Client: The target is a DUF6036 domain-containing protein from Roseobacteraceae, or possibly one domain of it: MRRAEVAHIVRAAKAITSEREFVLIGSQAAHLSIENLPPEMLQSGELDIYPLRHPDLADLLDGAIGEGSSFHATRGYYAQGVGPETAKLPEGWKDRAIRVSTPPMDGAVAIAPEIHDLCASKAVANRPKDREYIEAAITAKIVEPMILNKRIGQVEGVDADVLDVVRGWLSSFA

The starting design is a 63-residue minibinder: NKEEEKEFKEALKLVEKAIKKGGTKKYSKKELEIYKNQLIELWKNGEYEETKFLVEFIKSLLQ

Here is the predicted structure of the unmutated complex.
């Protein structure tokens, strides 16, 4: 997915919901903080999004511009309406979050976790795609393994055996 | 254009009918009122592409 496509979804979300501020999570949220993403970080056509002040309107976004909508059929990319609990983010992530408003967003504001917080949420999810994404980010010098390991320790509610697996995997980069 | 206006009016009638019936099995009256209000707001503001997407969503959930 491309940076201009992210901006288009955010602008459409503002128009559809009448909300101004949107939280982006998932793989394509990295476009808010990182200018040049390696190919492994660009693979999804899905932008995970919810309105900051009215997260319950995420279902409206999912219905209007989500997967299987005519928006998706026409554009090849789509919104996934999510909730604040969908990503397990590190404590304090809101204070580190990136806020972006560009002319294509037409007055809307996109908010994304800082890249180590985003990758921490993906690390604890620990799917093969999450590991590939994080490896590419480390190789490209976008993510520092020591910082990521610290942020993983700040994610609440993670199963202890999941943490053990994830931290074992991360030690291979140190 | 006239086709966009026709589609808008059809979706508006569908959602208004569902609201008058007190909602549907899947969608409360309150939820449908939000969808109606956003449909009207989009049309009023000249957001015709977004109006089309919301029209299609309303038709899919009420047909």
């Amino acid at each position: 997915m491309r940076r201009a496509e992210v901006a288009h979804i955010v602008r459409a979300a503002k128009a559809i919901t009448s909300e101004r501020e949107f939280v982006l999570i998932g793989s394509q949220a990295a476009h808010l903080s990182i200018e040049n993403l390696p190919p492994e970080m660009l693979q999804s056509g899905e932008l995970d999004i919810y309105p900051l002040r009215h997260p319950d309107l995420a279902d409206l976004l999912d219905g209007a511009i989500g997967e299987g909508s005519s928006f998706h059929a026409t554009r090849g990319y789509y919104a996934q309406g999510v909730g604040p609990e969908t990503a397990k983010l590190p404590e304090g992530w809101k204070d580190r979050a990136i806020r972006v408003s560009t002319p294509p967003m037409d007055g809307a504001v996109a908010i994304a976790p800082e890249i180590h917080d985003l990758c921490a949420s993906k690390a604890v999810a620990n799917r093969p795609k999450d590991r590939e994404y994080i490896e590419a980010a480390i190789t490209a010098k976008i993510v520092e393994p020591m910082i990521l390991n610290k942020r993983i320790g700040q994610v609440e509610g993670v199963d202890a055996d999941v943490l053990d697996v994830v931290r074992g995997w991360l030690s291979s980069f140190a | 254009n006239k086709e966009e206006e026709k589609e808008f009016k059809e979706a508006l009638k569908l959602v208004e009918k569902a609201i008058k019936k007190g909602g549907t099995k899947k969608y409360s009256k309150k939820e449908l009122e939000i969808y109606k209000n956003q449909l009207i707001e989009l049309w009023k503001n000249g957001e015709y592409e977004e109006t089309k997407f919301l029209v299609e969503f309303i038709k899919s959930l009420l047909q």

Where do they meet?

Consultant: The site is mostly helical. It includes nonpolar target residues such as Ala15, Ile16, Leu60, Ala64 and Phe71, alongside Arg11, Ser18, Ser70 and Arg75. The binder presents its second and third helices and the loop between them. Every structure and outcome here is computed, and none is measured in an assay.

Client: Each round modifies the parent sequence, the best design so far. What does Phe57Tyr do to the binder?

Consultant: Phe57, in helix 3, rests against the target's Leu60 and Gly63. With tyrosine, predicted affinity decreases. The ring keeps the same partners, so the contacts don't explain the drop.

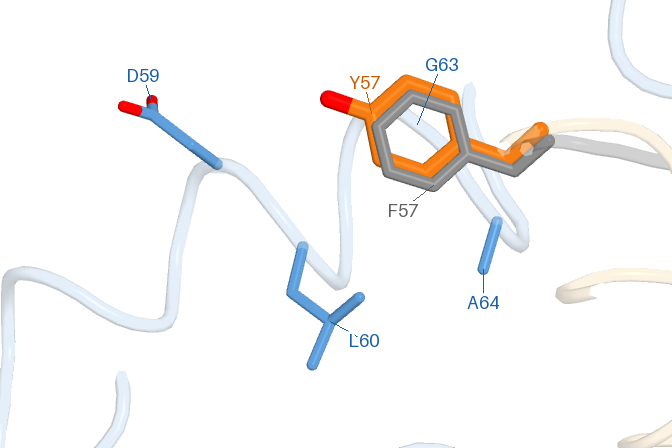
Phe57Tyr near target Leu60 and Gly63, with the old side chain gray, the new one orange and target residues blue. Throughout, dashed lines are the polar contacts of just the one model drawn; the discussion ignores those that don't recur across predictions.

Client: And Phe53Leu, a turn earlier?

Consultant: Phe53 lies against the target's Ala64, Ile65 and Phe71. The swap is predicted to diminish binding sharply. No reliable bound arrangement emerges; this parent may depend on the ring's broad surface.

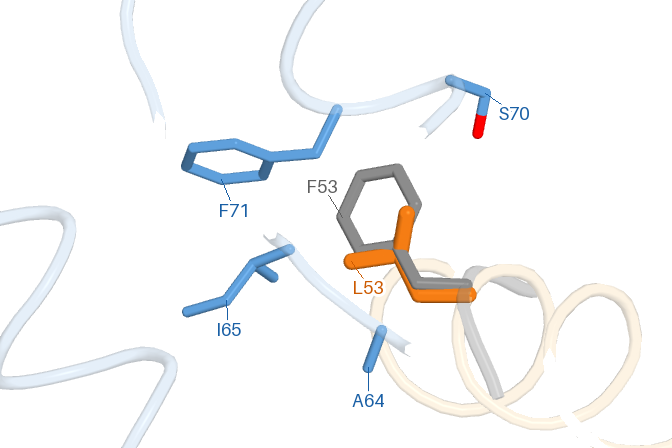
Phe53Leu beside target Ala64, Ile65, Ser70 and Phe71.

Client: What about Glu47Lys together with Glu56Met?

Consultant: The binder's loop residue Glu47 forms a salt bridge with target Arg11, though it also lies near the like-charged Asp106. Glu56 hydrogen-bonds to target Ser70. This variant is a far poorer predicted binder, and its placement is uncertain. Lysine could repel Arg11, and methionine is a poor hydrogen-bond partner, but their effects can't be separated.

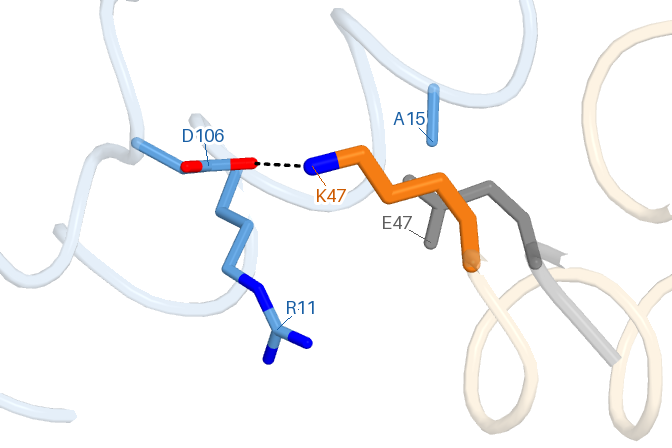
Glu47Lys with target Arg11, Ala15 and Asp106.

Client: Suppose the swap is Phe53Ala.

Consultant: That removes the ring lying on target Ala64, Ile65 and Phe71. By the model, the design is much less likely to bind. Like the leucine version, it has no dependable pose, again suggesting that this parent needs the ring.

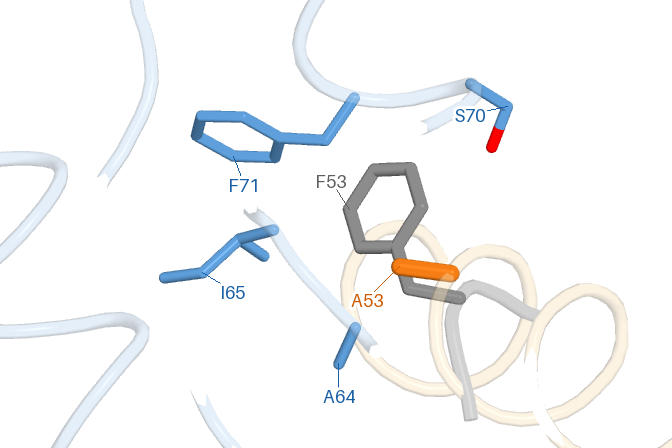
Phe53Ala near target Ala64, Ile65, Ser70 and Phe71.

Client: How does Leu42His fare?

Consultant: Leu42, in the binder's helix 2, nestles against target Ala15 and Ile16. Predicted affinity decreases steeply, and the complex can't be placed with confidence. A polar ring probably suits that nonpolar patch poorly.

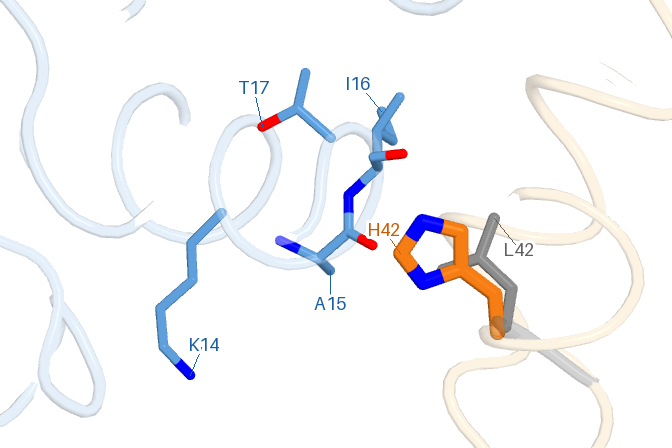
Leu42His, overlaid on the earlier design's pose, by target Ala15 and Ile16.

Client: What happens with Glu50Leu?

Consultant: Glu50, in helix 3, pairs with target Arg11 and leans on Ala15 and Ile16. The swap is predicted to boost binding greatly, and this becomes the parent sequence. Leu50 gives up the salt bridge and sits against Ala12 and Ile16. Elsewhere, binder Gln38 gains contact with Leu60, Phe53 loses Ile65, and Glu47 is no longer close to Asp106. Leucine likely covers this greasy surface without the cost of stripping water from a charge.

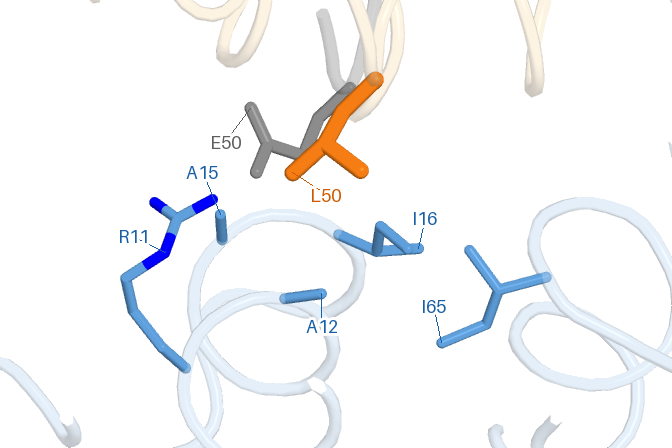
Glu50Leu among target Arg11, Ala12, Ala15 and Ile16.

Client: And Leu50Glu combined with Phe57Asn?

Consultant: Leu50 covers target Ala12 and Ile16, while Phe57 covers Leu60 and Gly63. The result is expected to be a much weaker binder, with no trustworthy pose. Undoing the previous gain probably hurts, and asparagine's own share is unknown.

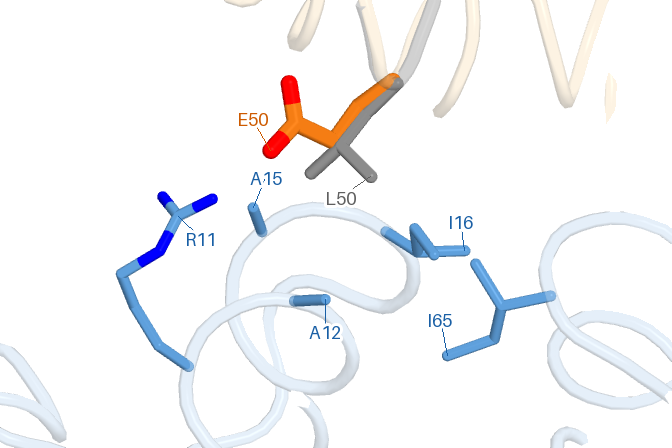
Leu50Glu, superimposed on the earlier design's pose, near target Arg11, Ala12 and Ile16.

Client: What about Ile34Phe with Phe53Ala?

Consultant: Ile34, in helix 2, only grazes target Leu57, and Phe53 now lies on Ser70 and Phe71. Predicted affinity increases, so both swaps join the parent sequence. Phe34 reaches across Leu57 and Leu60, while Ala53 just brushes Ala64, Ser70 and Phe71. Binder Leu50 gains Phe71, whereas Gln38 loses Leu60 and Glu47 loses Ala15. The packing from positions 34 and 50 may make the ring at 53 dispensable, unlike in the starting design, but neither swap can be credited alone.

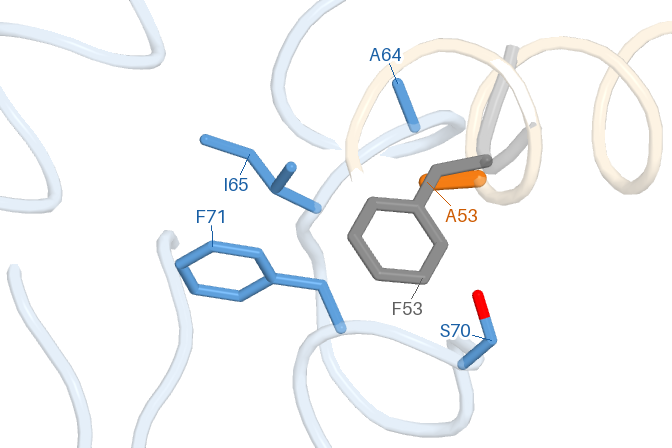
Phe53Ala with target Ala64, Ile65, Ser70 and Phe71.

Client: How about Glu47Gln plus Leu50Met?

Consultant: Glu47 bridges to target Arg11, and Leu50 touches Ala12, Ile16 and Phe71. This pair makes a far poorer predicted binder. Gln47 loses the bridge and only skims Ala15. Met50 keeps leucine's partners and adds Ala15, binder Ala53 settles onto Ala64, and Leu42 loses Ile16. The missing charge pair is a plausible cause, though methionine's flexibility could also matter.

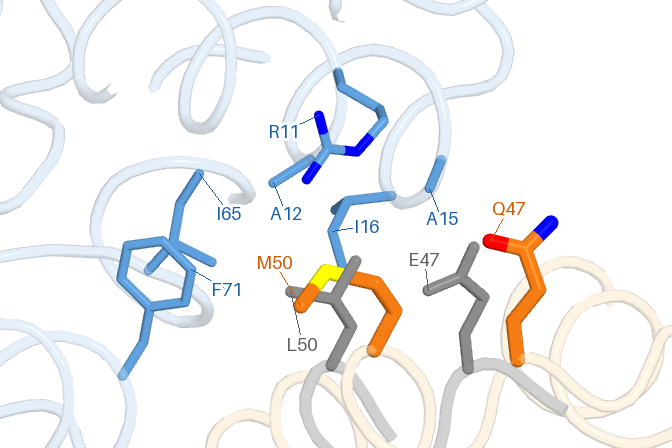
Leu50Met and Glu47Gln near target Arg11, Ala12, Ala15, Ile16 and Phe71.

Client: What does Leu54Asn do?

Consultant: Leu54, in helix 3, makes only glancing contact with target Leu60 and Ala64. The swap is predicted to diminish binding. Asn54 is similarly distant from those residues and Ile16, so contacts say little. Asparagine may favor the helix less, or suit the nonpolar surroundings poorly.

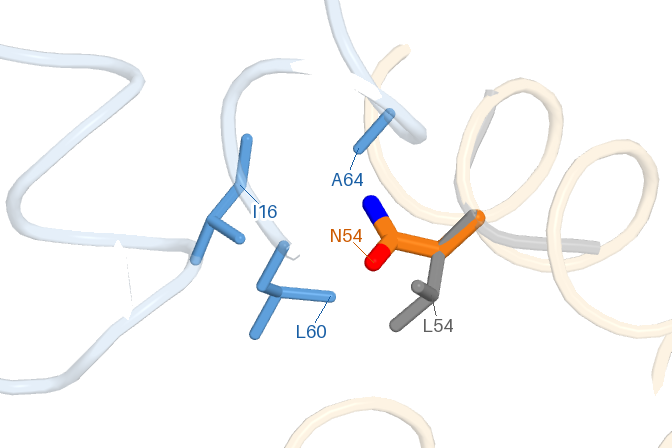
Leu54Asn near target Ile16, Leu60 and Ala64.

Client: And Glu49Asp?

Consultant: Glu49, in helix 3, forms a salt bridge with target Arg75. With aspartate, the design is expected to be a weaker binder. The bridge survives, so the cause may be the shorter reach or aspartate's lower helix propensity.

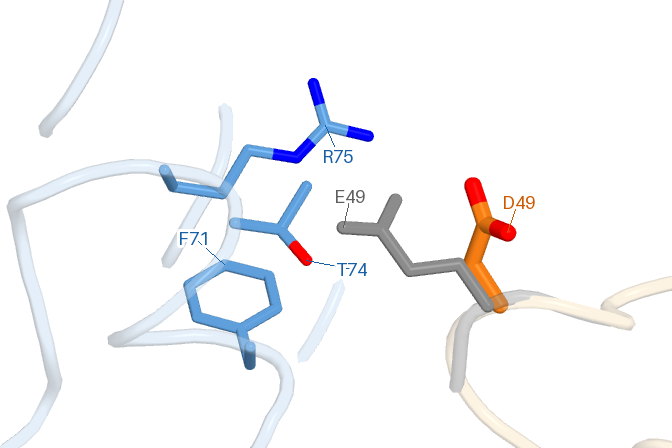
Glu49Asp beside target Phe71, Thr74 and Arg75.

Client: What does Phe57Tyr do in this parent sequence?

Consultant: Phe57 still rests on target Leu60 and Gly63. This time predicted affinity is about the same, and the parent stays. Tyrosine keeps both contacts, as before, leaving it unclear why the cost depends on the background.

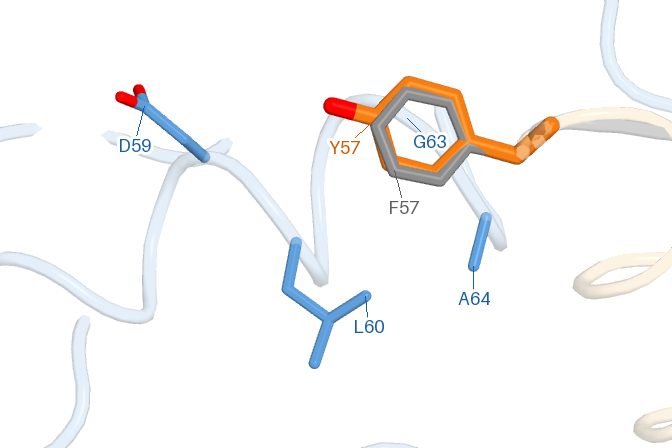
Phe57Tyr with target Asp59, Leu60, Gly63 and Ala64.

Client: What about Glu49Val?

Consultant: This replaces the glutamate paired with target Arg75. The design is far less likely to bind, by the model. Val49 hardly reaches Arg75, and binder Leu42 loses Ile16. Taken with the aspartate result, this suggests that both charge and length matter, although valine is also a weaker helix former.

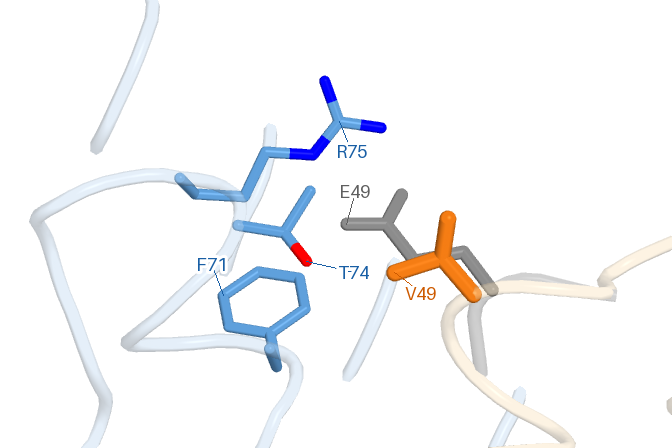
Glu49Val near target Phe71, Thr74 and Arg75.

Client: How does Gln38Arg turn out?

Consultant: Gln38, in helix 2, hydrogen-bonds to target Ser18 and the backbone of Ile16. Predicted binding is essentially unchanged, so glutamine stays. Arg38 bonds to the backbone of Ala15 and Ile16 and lies along Thr17 and Ser18, but binder Phe34 loses Leu60 and Leu42 loses Ile16. The gains and losses may cancel.

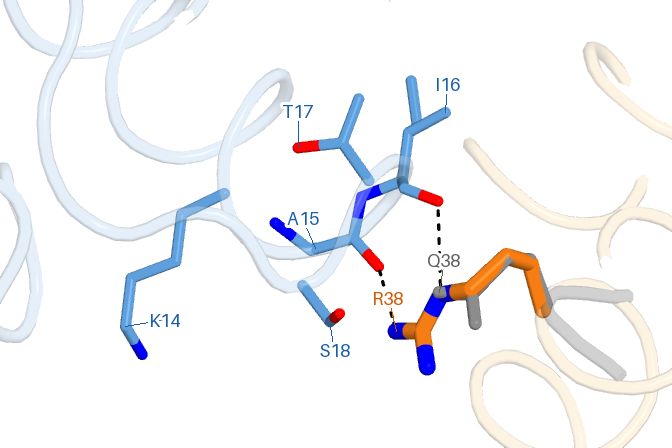
Gln38Arg alongside target Ala15, Ile16, Thr17 and Ser18.

Client: And Val55Gly?

Consultant: Val55, in helix 3, has no consistent contact with the target. The variant is a comparable predicted binder and isn't kept. Glycine makes no steady contact either, which probably explains the indifference, although it generally destabilizes helices.

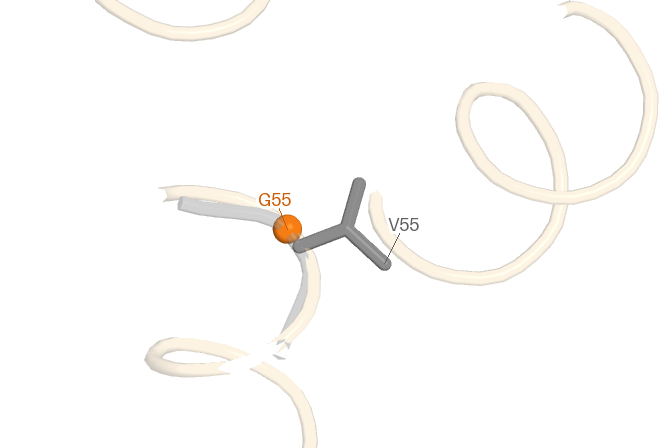
Val55Gly, with no target residue near enough to draw.

Client: What about Phe34Leu with Glu47Asn?

Consultant: Phe34 spans target Leu57 and Leu60, and Glu47 pairs with Arg11. Predicted affinity decreases markedly. Leu34 retains only Leu57, Asn47 loses the bridge and just grazes Ala15, and binder Leu42 loses Ile16. Reduced packing, the missing charge, or both could be responsible.

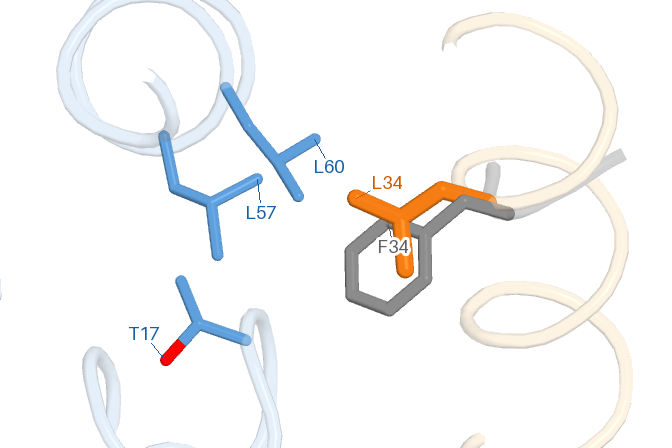
Phe34Leu near target Thr17, Leu57 and Leu60.

Client: Which design comes out best overall?

Consultant: The one carrying Ile34Phe, Glu50Leu and Phe53Ala. It is expected to be a much stronger binder than the starting design, and its interface is modelled with confidence. Its sequence is: NKEEEKEFKEALKLVEKAIKKGGTKKYSKKELEFYKNQLIELWKNGEYELTKALVEFIKSLLQ

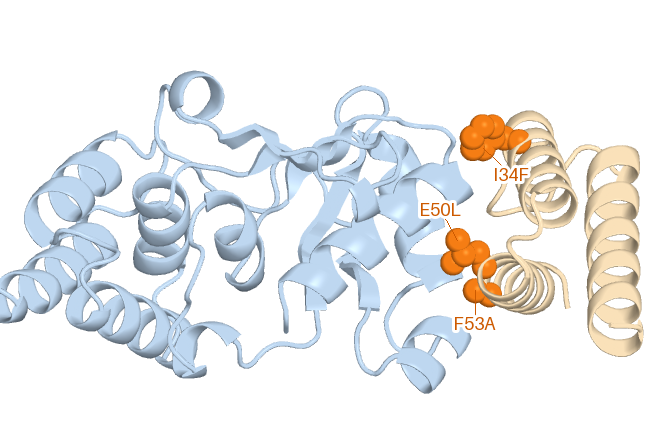
The final complex, with the target pale blue, the binder pale orange and the side chains that differ from the start as orange spheres.

Client: So what does this target want from a binder?

Consultant: The predictions favor a nonpolar core with polar partners around it. On the binder, that means leucine at 50 against target Ala12, Ile16 and Phe71, leucine at 42 against Ala15 and Ile16, and aromatic rings at 34, 35 and 57 around Leu60, though Tyr35 is never varied. Alanine at 53 is favored only in company with Phe34 and Leu50.

Around that core, the predictions favor glutamate at 49 for target Arg75 and probably at 47 for Arg11, though Glu47 only ever changes alongside another swap. The same doubt applies to Glu56, the partner of Ser70. Position 38 accepts glutamine or arginine as a hydrogen-bond donor to the target backbone.

They argue against polar replacements at 42, 50 and 54, shortening or neutralizing Glu49, and shrinking Phe53 without nonpolar support elsewhere.